# A nanobody against a bacterial reactive intermediate/imine deaminase

The target deaminase: MPFSPGVLAGSTLYVAGHLGRDPVTSQLAKGGIEGETRQALANIGEVLKAAGMSFRDVTTVTAFITDFKEFDRFNTVYREFFPKDPPARATVQVAALNAGARVELQMIAVKP

The starting nanobody (VHH): QVQLVESGGGVVQPGRSLRLSCAASGFTSRNYVMGWYRQAPGKQRELVASIASDDGGTNYADSVKGRFTISRDNSKNTMYLQMNSLKPEDTAVYYCAKVAFSRWWLYTYWGQGTQVTVSS

This is the structural model for those sequences.
Amino acid sequence: MPFSPGVLAGSTLYVAGHLGRDPVTSQLAKGGIEGETRQALANIGEVLKAAGMSFRDVTTVTAFITDFKEFDRFNTVYREFFPKDPPARATVQVAALNAGARVELQMIAVKP
Amino acid sequence: QVQLVESGGGVVQPGRSLRLSCAASGFTSRNYVMGWYRQAPGKQRELVASIASDDGGTNYADSVKGRFTISRDNSKNTMYLQMNSLKPEDTAVYYCAKVAFSRWWLYTYWGQGTQVTVSS
Repeated sequence: MPFSPGVLAGSTLYVAGHLGRDPVTSQLAKGGIEGETRQALANIGEVLKAAGMSFRDVTTVTAFITDFKEFDRFNTVYREFFPKDPPARATVQVAALNAGARVELQMIAVKP
Repeated sequence: QVQLVESGGGVVQPGRSLRLSCAASGFTSRNYVMGWYRQAPGKQRELVASIASDDGGTNYADSVKGRFTISRDNSKNTMYLQMNSLKPEDTAVYYCAKVAFSRWWLYTYWGQGTQVTVSS
């Protein structure tokens, strides 16, 4: 692959952009933006675990979505993973994402 | 270099059990995720089970829940997959995988695979 899913520099984890791809089939998760968001967050969770971190260590999130009409549905799932003391976030609408995805998430996490 | 060596595969009758082992060697970070994947002829490789090094948290494919158990022996640097109540559809090559940081970068390391065949 031409990039790493995560780069751990000292106490800071740089998490690559993740799509809601099923880790087994590589297909986009079913269930529209909700399914893709949940899968993308689950995939990021595995990178966090490999670094000995959790979502509570995430300081910054960049979210890319292809249709802002789906913003509230995206947020509903997102809040499940960040229910309290959420990280900083930017959310932008983009023209397209790879594989026709609806959402891509990129993060930075820091272990105190 | 990280090396993963699977063992314990074989031919068994339906309903029987097998235990797969994955011996890991080489430098790796303190934290990692290890798992078992399988690939049947003509199918894509699929996750069977995974275990995190930090809290021992496990994850299972729906098709194996209640039948397969993943575990780790930290003292032996070995991961196991206990496969009970084996079915013909469990027939596949089983691969051990480790997701870990090497210095700064996250890598996935794969074993060579071990064949499991469930047939009468």

Residues are numbered sequentially along each chain, without an antibody numbering scheme. All structures and binding effects described here were computed from models rather than measured.

The site on the target combined a helix bearing Glu46, Val47, Lys49, Ala50 and Ala51 with the nonpolar strand residues Gly6, Val7, Leu8 and Leu13. In the starting nanobody's CDR1, Asn31 lay against target Ala51 and Gly52, and Val33 against target Lys49 and Ala50. In CDR3, Phe101 spanned strands and helix, while Trp104 and Leu106 formed main-chain hydrogen bonds with target Leu8 and Gly6, respectively.

Each variant was made from the best design so far and compared with it.

## The helix face and the strand edge

The first variant combined V33R in CDR1 with F101L in CDR3 and was predicted to weaken binding. Val33 had rested on target Lys49 and Ala50, and Phe101 on target Gly6, Val7, Leu8, Leu13, Ala50 and Ala51. The variant could not be placed reliably, so its contacts were unknown. Arginine may have been repelled by the lysine, and leucine may have covered less surface than the ring, but the two effects could not be separated.

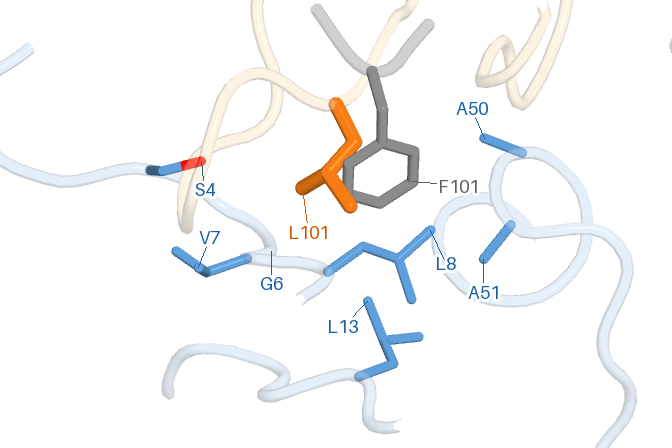
F101L is overlaid on the earlier design's pose, with the old side chain gray, the new one orange, and target residues including Leu8, Leu13 and Ala50 blue. Each close-up shows one of several predicted models, with close polar atoms joined by dashes; only those that persist from model to model count as bonds in the text.

With W104G in CDR3, the modelled interface improved greatly. Trp104 had leaned on target Leu8 and Ala9. Glycine gave up that packing but kept the main-chain hydrogen bond to Leu8, and the neighboring binder residue Trp105 gained contact with target Val7. A backbone bond needs no side chain, and glycine's small size and flexibility may have let the loop settle more comfortably along the strand. W104G was carried forward.

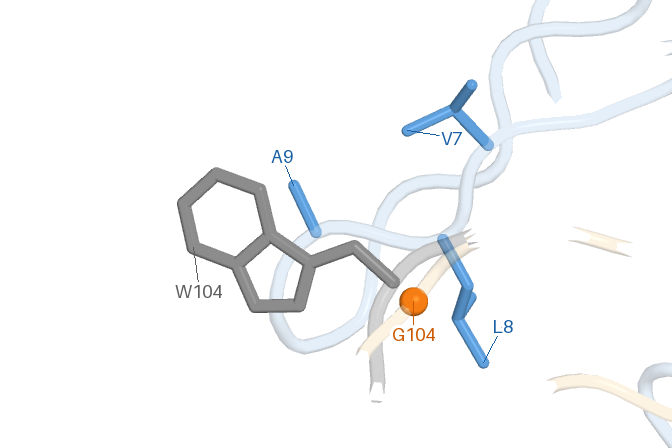
W104G is shown beside target Val7, Leu8 and Ala9.

G104T, at the same position, came out far behind in the prediction. Where Gly104 had bonded to the backbone of target Leu8, the threonine variant had no dependable binding geometry. Threonine branches close to the main chain and restricts its conformations, which may have conflicted with the shape the loop needed.

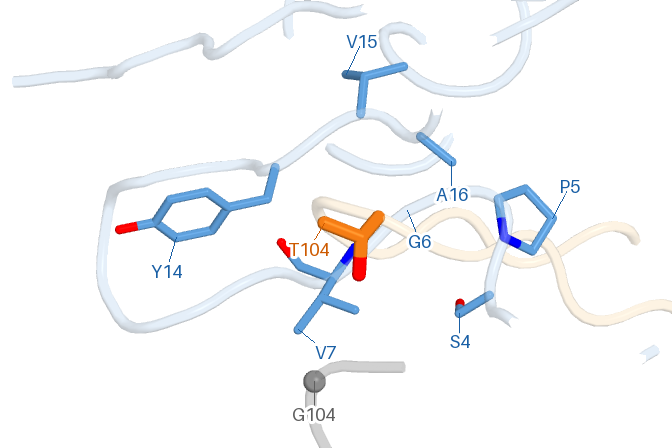
G104T is superimposed on the earlier design's pose, with target residues including Ser4, Pro5, Gly6 and Val7.

The predicted effect of V33L in CDR1 together with N59H in CDR2 was negative. Leu33 still touched target Lys49, but it reached Glu46 and lost valine's contact with Ala50. Binder position 59 made no lasting contact as either asparagine or histidine. A poorer fit of the longer leucine against the helix was a plausible cause, although neither replacement was tested alone.

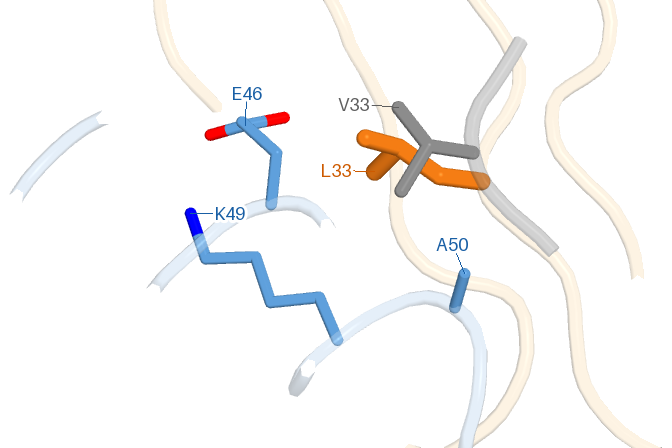
V33L appears with target Glu46, Lys49 and Ala50.

## CDR3 along the helix

F101M, in CDR3, was computed to be strongly unfavorable. The phenyl ring had joined target Val7, Leu8 and Leu13 on the strands to Ala50 and Ala51 on the helix, and with methionine the nanobody's placement became uncertain. Methionine is also nonpolar, but it is narrow and flexible, which suggested that this patch needed a broad, rigid shape as well as hydrophobicity.

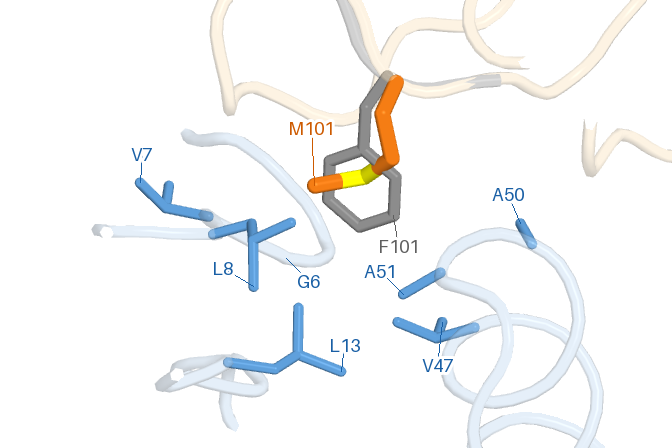
F101M is shown among target residues including Val7, Leu8, Leu13, Ala50 and Ala51.

V99M, earlier in CDR3, was predicted to strengthen binding. Val99 had only grazed target Ala50, whereas Met99 packed against both Ala50 and Glu46. These residues lie about one helical turn apart, and the longer side chain probably filled space along that face which valine could not reach. Even a glutamate offers nonpolar carbons for such packing. V99M joined W104G in the best design so far.

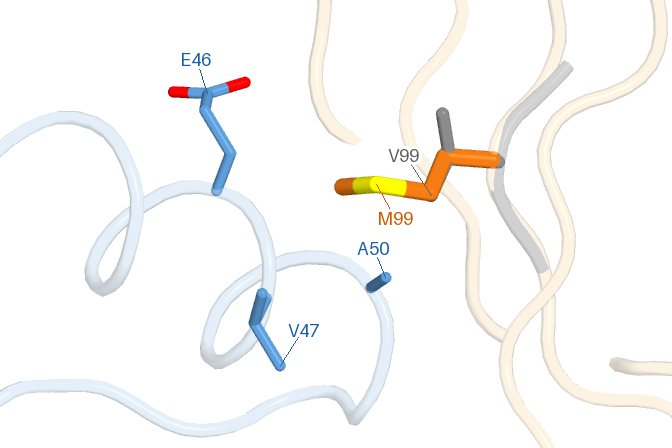
V99M is drawn next to target Glu46, Val47 and Ala50.

The modelled interface deteriorated with M99R. Methionine's packing on target Glu46 and Ala50 gave way to glancing contacts with Pro5, Glu46, Val47 and Ala50. Arginine formed no salt bridge with the glutamate, so its charge may have sat poorly on a largely nonpolar surface. Binder Phe101 gained contact with target Gly6, and binder Leu106 with target Pro5, but this did not make up the difference. Met99 stayed.

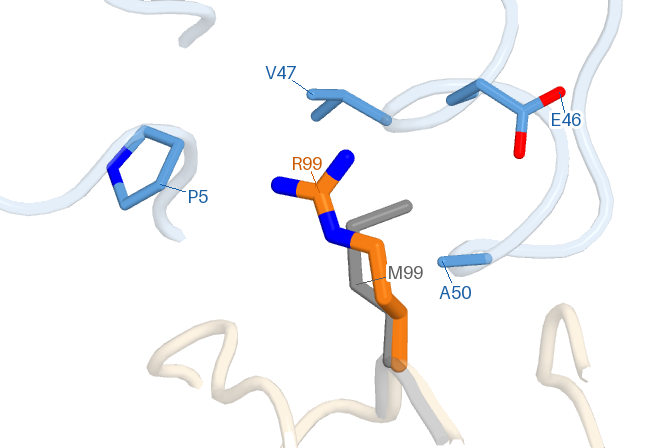
M99R is shown with target Pro5, Glu46, Val47 and Ala50.

## The end of the helix and the patch around target Leu8

Pairing D54L in CDR2 with G104Q in CDR3 left predicted binding essentially unchanged. Asp54 had brushed target Gly52 and Met53, and Leu54 sat more closely on Gly52. Gln104 kept the backbone bond to target Leu8 and added packing against it. Elsewhere, binder Phe101 gained target Gly6, binder Leu106 shifted its packing from Gly6 to Pro5, and binder Trp105 lost target Val7. Gains and losses may have cancelled, and neither replacement was kept.

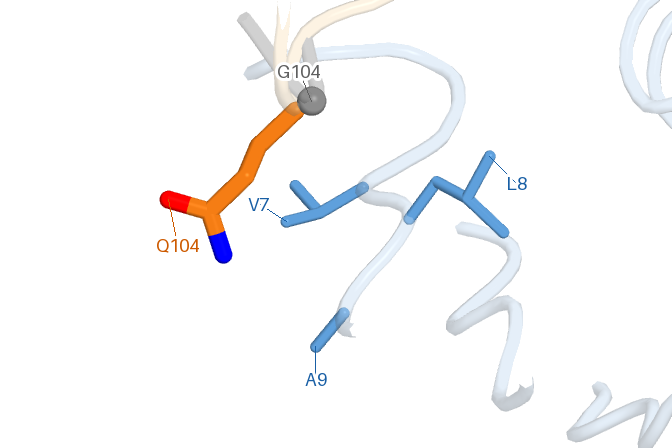
G104Q appears alongside target Val7, Leu8 and Ala9.

F101V had a strongly negative predicted effect. Valine retained contact with target Leu8 and Ala51 but lost Val7, Leu13 and Ala50, while binder Leu106 picked up target Pro5. The short side chain was apparently unable to cover the surface that the ring had occupied.

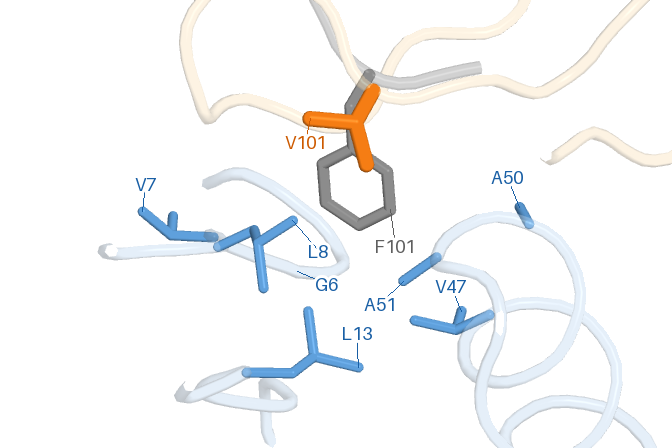
F101V is drawn with target residues including Val7, Leu8, Leu13, Ala50 and Ala51.

F101M was then tried in the design carrying Met99, and it came out far behind in the prediction. This time the contacts could be read: of the ring's partners on the target, Met101 kept only Leu8 and no longer reached the helix. Binder Leu106 again gained target Pro5. The result supported the inference that a flexible nonpolar chain was a poor substitute for the ring.

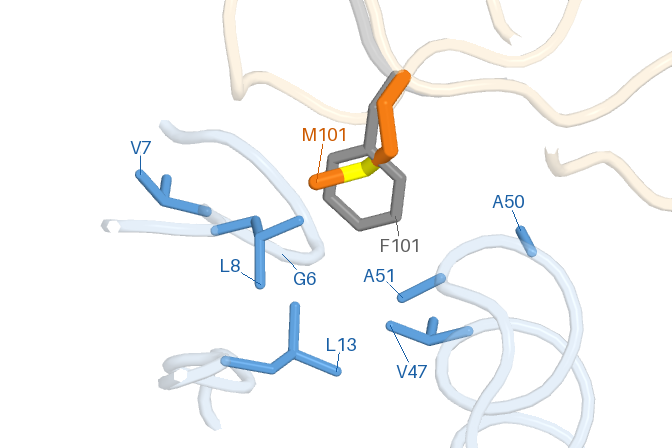
F101M is shown near target residues including Leu8, Leu13, Val47 and Ala51.

A variant with S50K in CDR2 and F101H in CDR3 was predicted to weaken binding sharply. Binder Ser50 had been in marginal contact with target Glu46, but no trustworthy pose emerged to show whether lysine could pair with that acid. Histidine kept a ring at position 101, though a smaller and more polar one that may have suited target Leu8 and Leu13 poorly. Either replacement, or both, could have caused the loss.

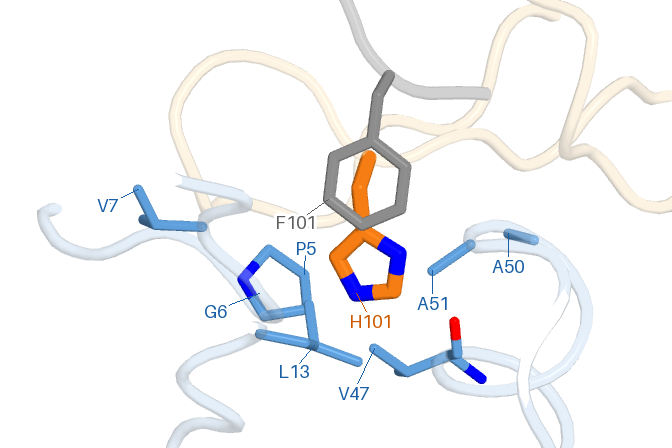
F101H is laid onto the earlier design's pose, with target residues including Val7, Leu13, Ala50 and Ala51.

F101L on its own was computed to be unfavorable. Like valine, leucine held target Leu8 and Ala51 and lost Val7, Leu13 and Ala50. Binder Met99 gained target Val47, and binder Leu106 gained packing on target Ala50 and a backbone hydrogen bond to Ser4. Meanwhile, the framework residues Tyr37 and Gln44 lost their contacts with target Val24 and Thr25. The penalty was smaller than for valine or methionine, perhaps because the neighboring CDR3 residues partly compensated, but Phe101 remained.

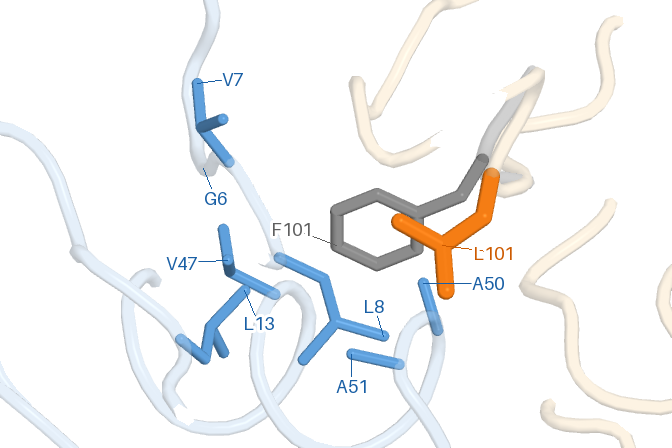
F101L appears among target residues including Leu8, Leu13, Val47, Ala50 and Ala51.

With F101E and L106F together in CDR3, the modelled interface deteriorated severely. Leu106 had bonded to the backbone of target Gly6 and packed against Gly6 and Val47, close to the patch covered by binder Phe101. The variant's pose was too uncertain to assign new contacts. Burying a carboxylate among nonpolar residues is generally costly, and a ring at position 106 may have added crowding, but their shares were unknown.

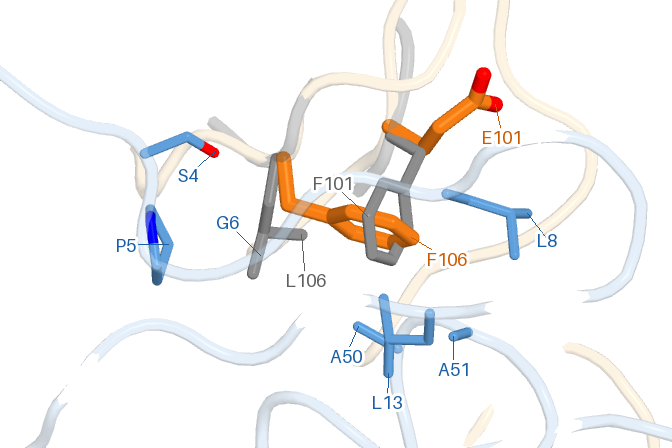
L106F and F101E are shown with target residues including Pro5, Gly6, Leu8, Leu13 and Ala50.

## Around target Lys49 and along the strand

G57D in CDR2 combined with W105R in CDR3 came out ahead in the prediction. Gly57 had made no consistent contact, whereas Asp57 formed a salt bridge with target Lys49. Arg105 preserved tryptophan's packing on target Val7 and also reached Ser4. The aspartate complemented a charge on the helix, and arginine's long carbon chain could plausibly lie along the strand with its tip in water. Either could have accounted for the gain, and both were carried forward.

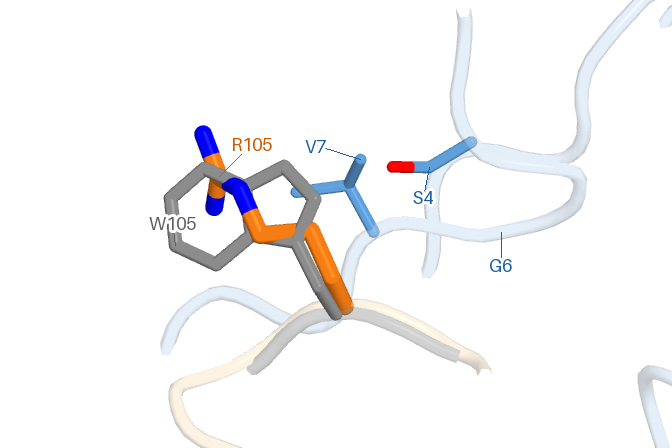
W105R is drawn beside target Ser4, Gly6 and Val7.

V33D, in CDR1, was predicted to weaken binding greatly. Valine had packed against target Lys49 and Ala50, and the aspartate variant could not be positioned with confidence. An acid near a lysine might look attractive, but binder Asp57 already paired with that charge. Position 33 probably faced the lysine's carbon chain and the alanine's methyl group, where a compact nonpolar residue would fit better.

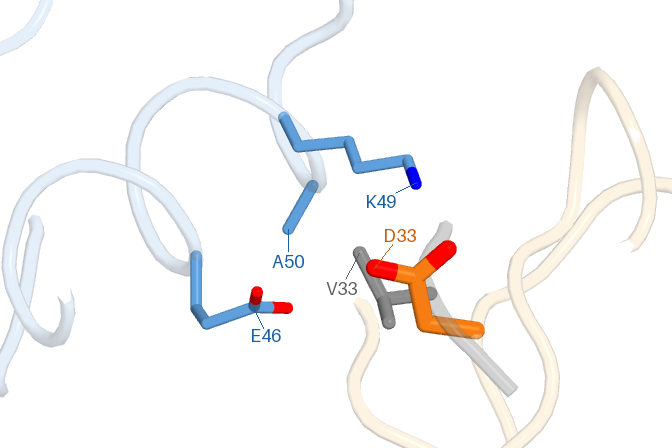
V33D is shown against target Glu46, Lys49 and Ala50.

The predicted effect of Y32W, next door in CDR1, was neutral. Tyrosine and tryptophan both made only light contact with target Lys49 and Ala50. The larger ring seemed to find no additional surface to cover, and Tyr32 was retained.

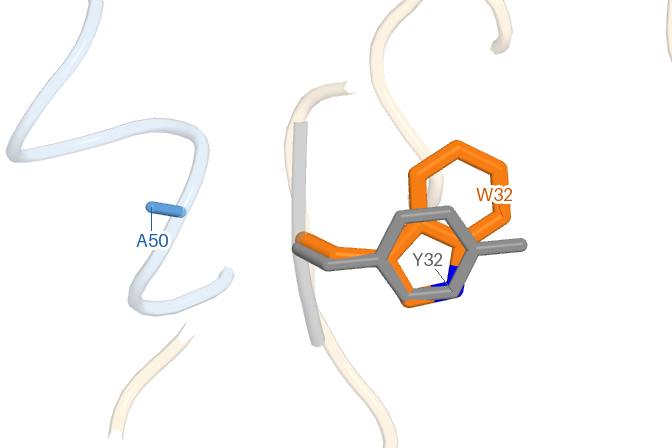
Y32W appears near target Ala50.

G104R, in CDR3, was computed to be unfavorable. Arg104 kept the main-chain bond to target Leu8 and added packing on the same residue, so the contacts alone did not explain the loss. Tryptophan and glutamine had also touched Leu8 without any evident advantage over glycine. Backbone freedom may have mattered more here than side-chain contact.

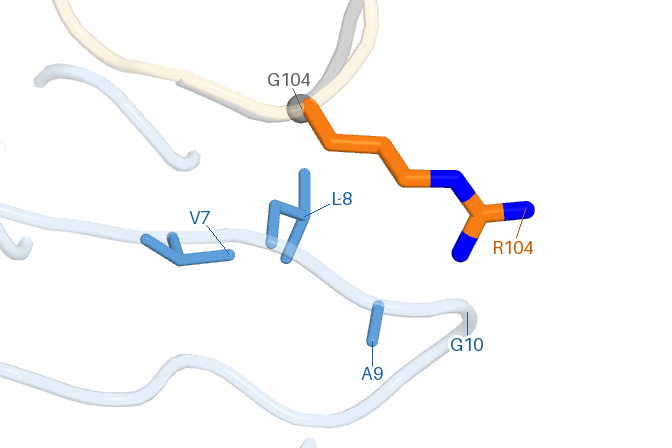
G104R is shown with target Val7, Leu8, Ala9 and Gly10.

## The interface as a whole

The best design overall carried G57D, V99M, W104G and W105R. It came out far ahead of the start in the prediction, and its interface was modelled with confidence.

Its sequence: QVQLVESGGGVVQPGRSLRLSCAASGFTSRNYVMGWYRQAPGKQRELVASIASDDGDTNYADSVKGRFTISRDNSKNTMYLQMNSLKPEDTAVYYCAKMAFSRGRLYTYWGQGTQVTVSS

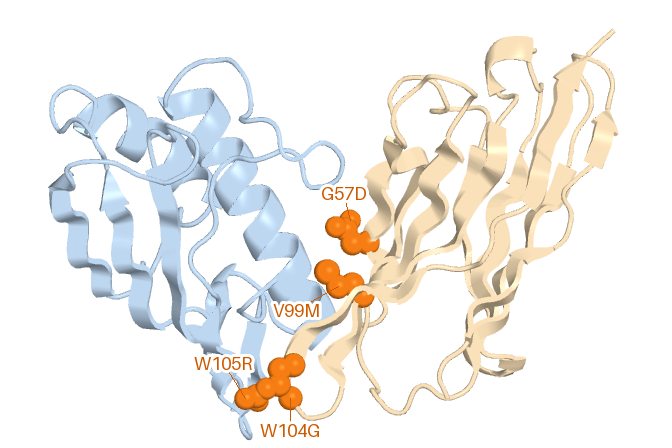
The final complex is shown with the target pale blue, the binder pale orange, and the side chains that differ from the start as orange spheres.

The predictions favored a binder whose CDR3 covered the nonpolar patch between the target's strands and helix. Phenylalanine at position 101 was central, and every variant that replaced it fell behind. Methionine at 99 supplied nonpolar reach to target Glu46 and Ala50. Binder Gly104 and Leu106 held the strand edge through main-chain hydrogen bonds to target Leu8 and Gly6.

Around this core, the predictions favored a compact valine at binder position 33 and, as a pair, Asp57 opposite target Lys49 with Arg105 against target Ser4 and Val7. Binder Asn31, Ala52 and Asp54 lined the end of the helix, while framework Tyr37, Gln44 and Arg45 met the target loop at Val24 and Thr25, although no variant isolated their contributions.

The changes to avoid, according to the predictions, were smaller, more flexible or polar substitutes for the ring at 101, charged side chains at the packing positions 33 and 99, and threonine, tryptophan or arginine at 104.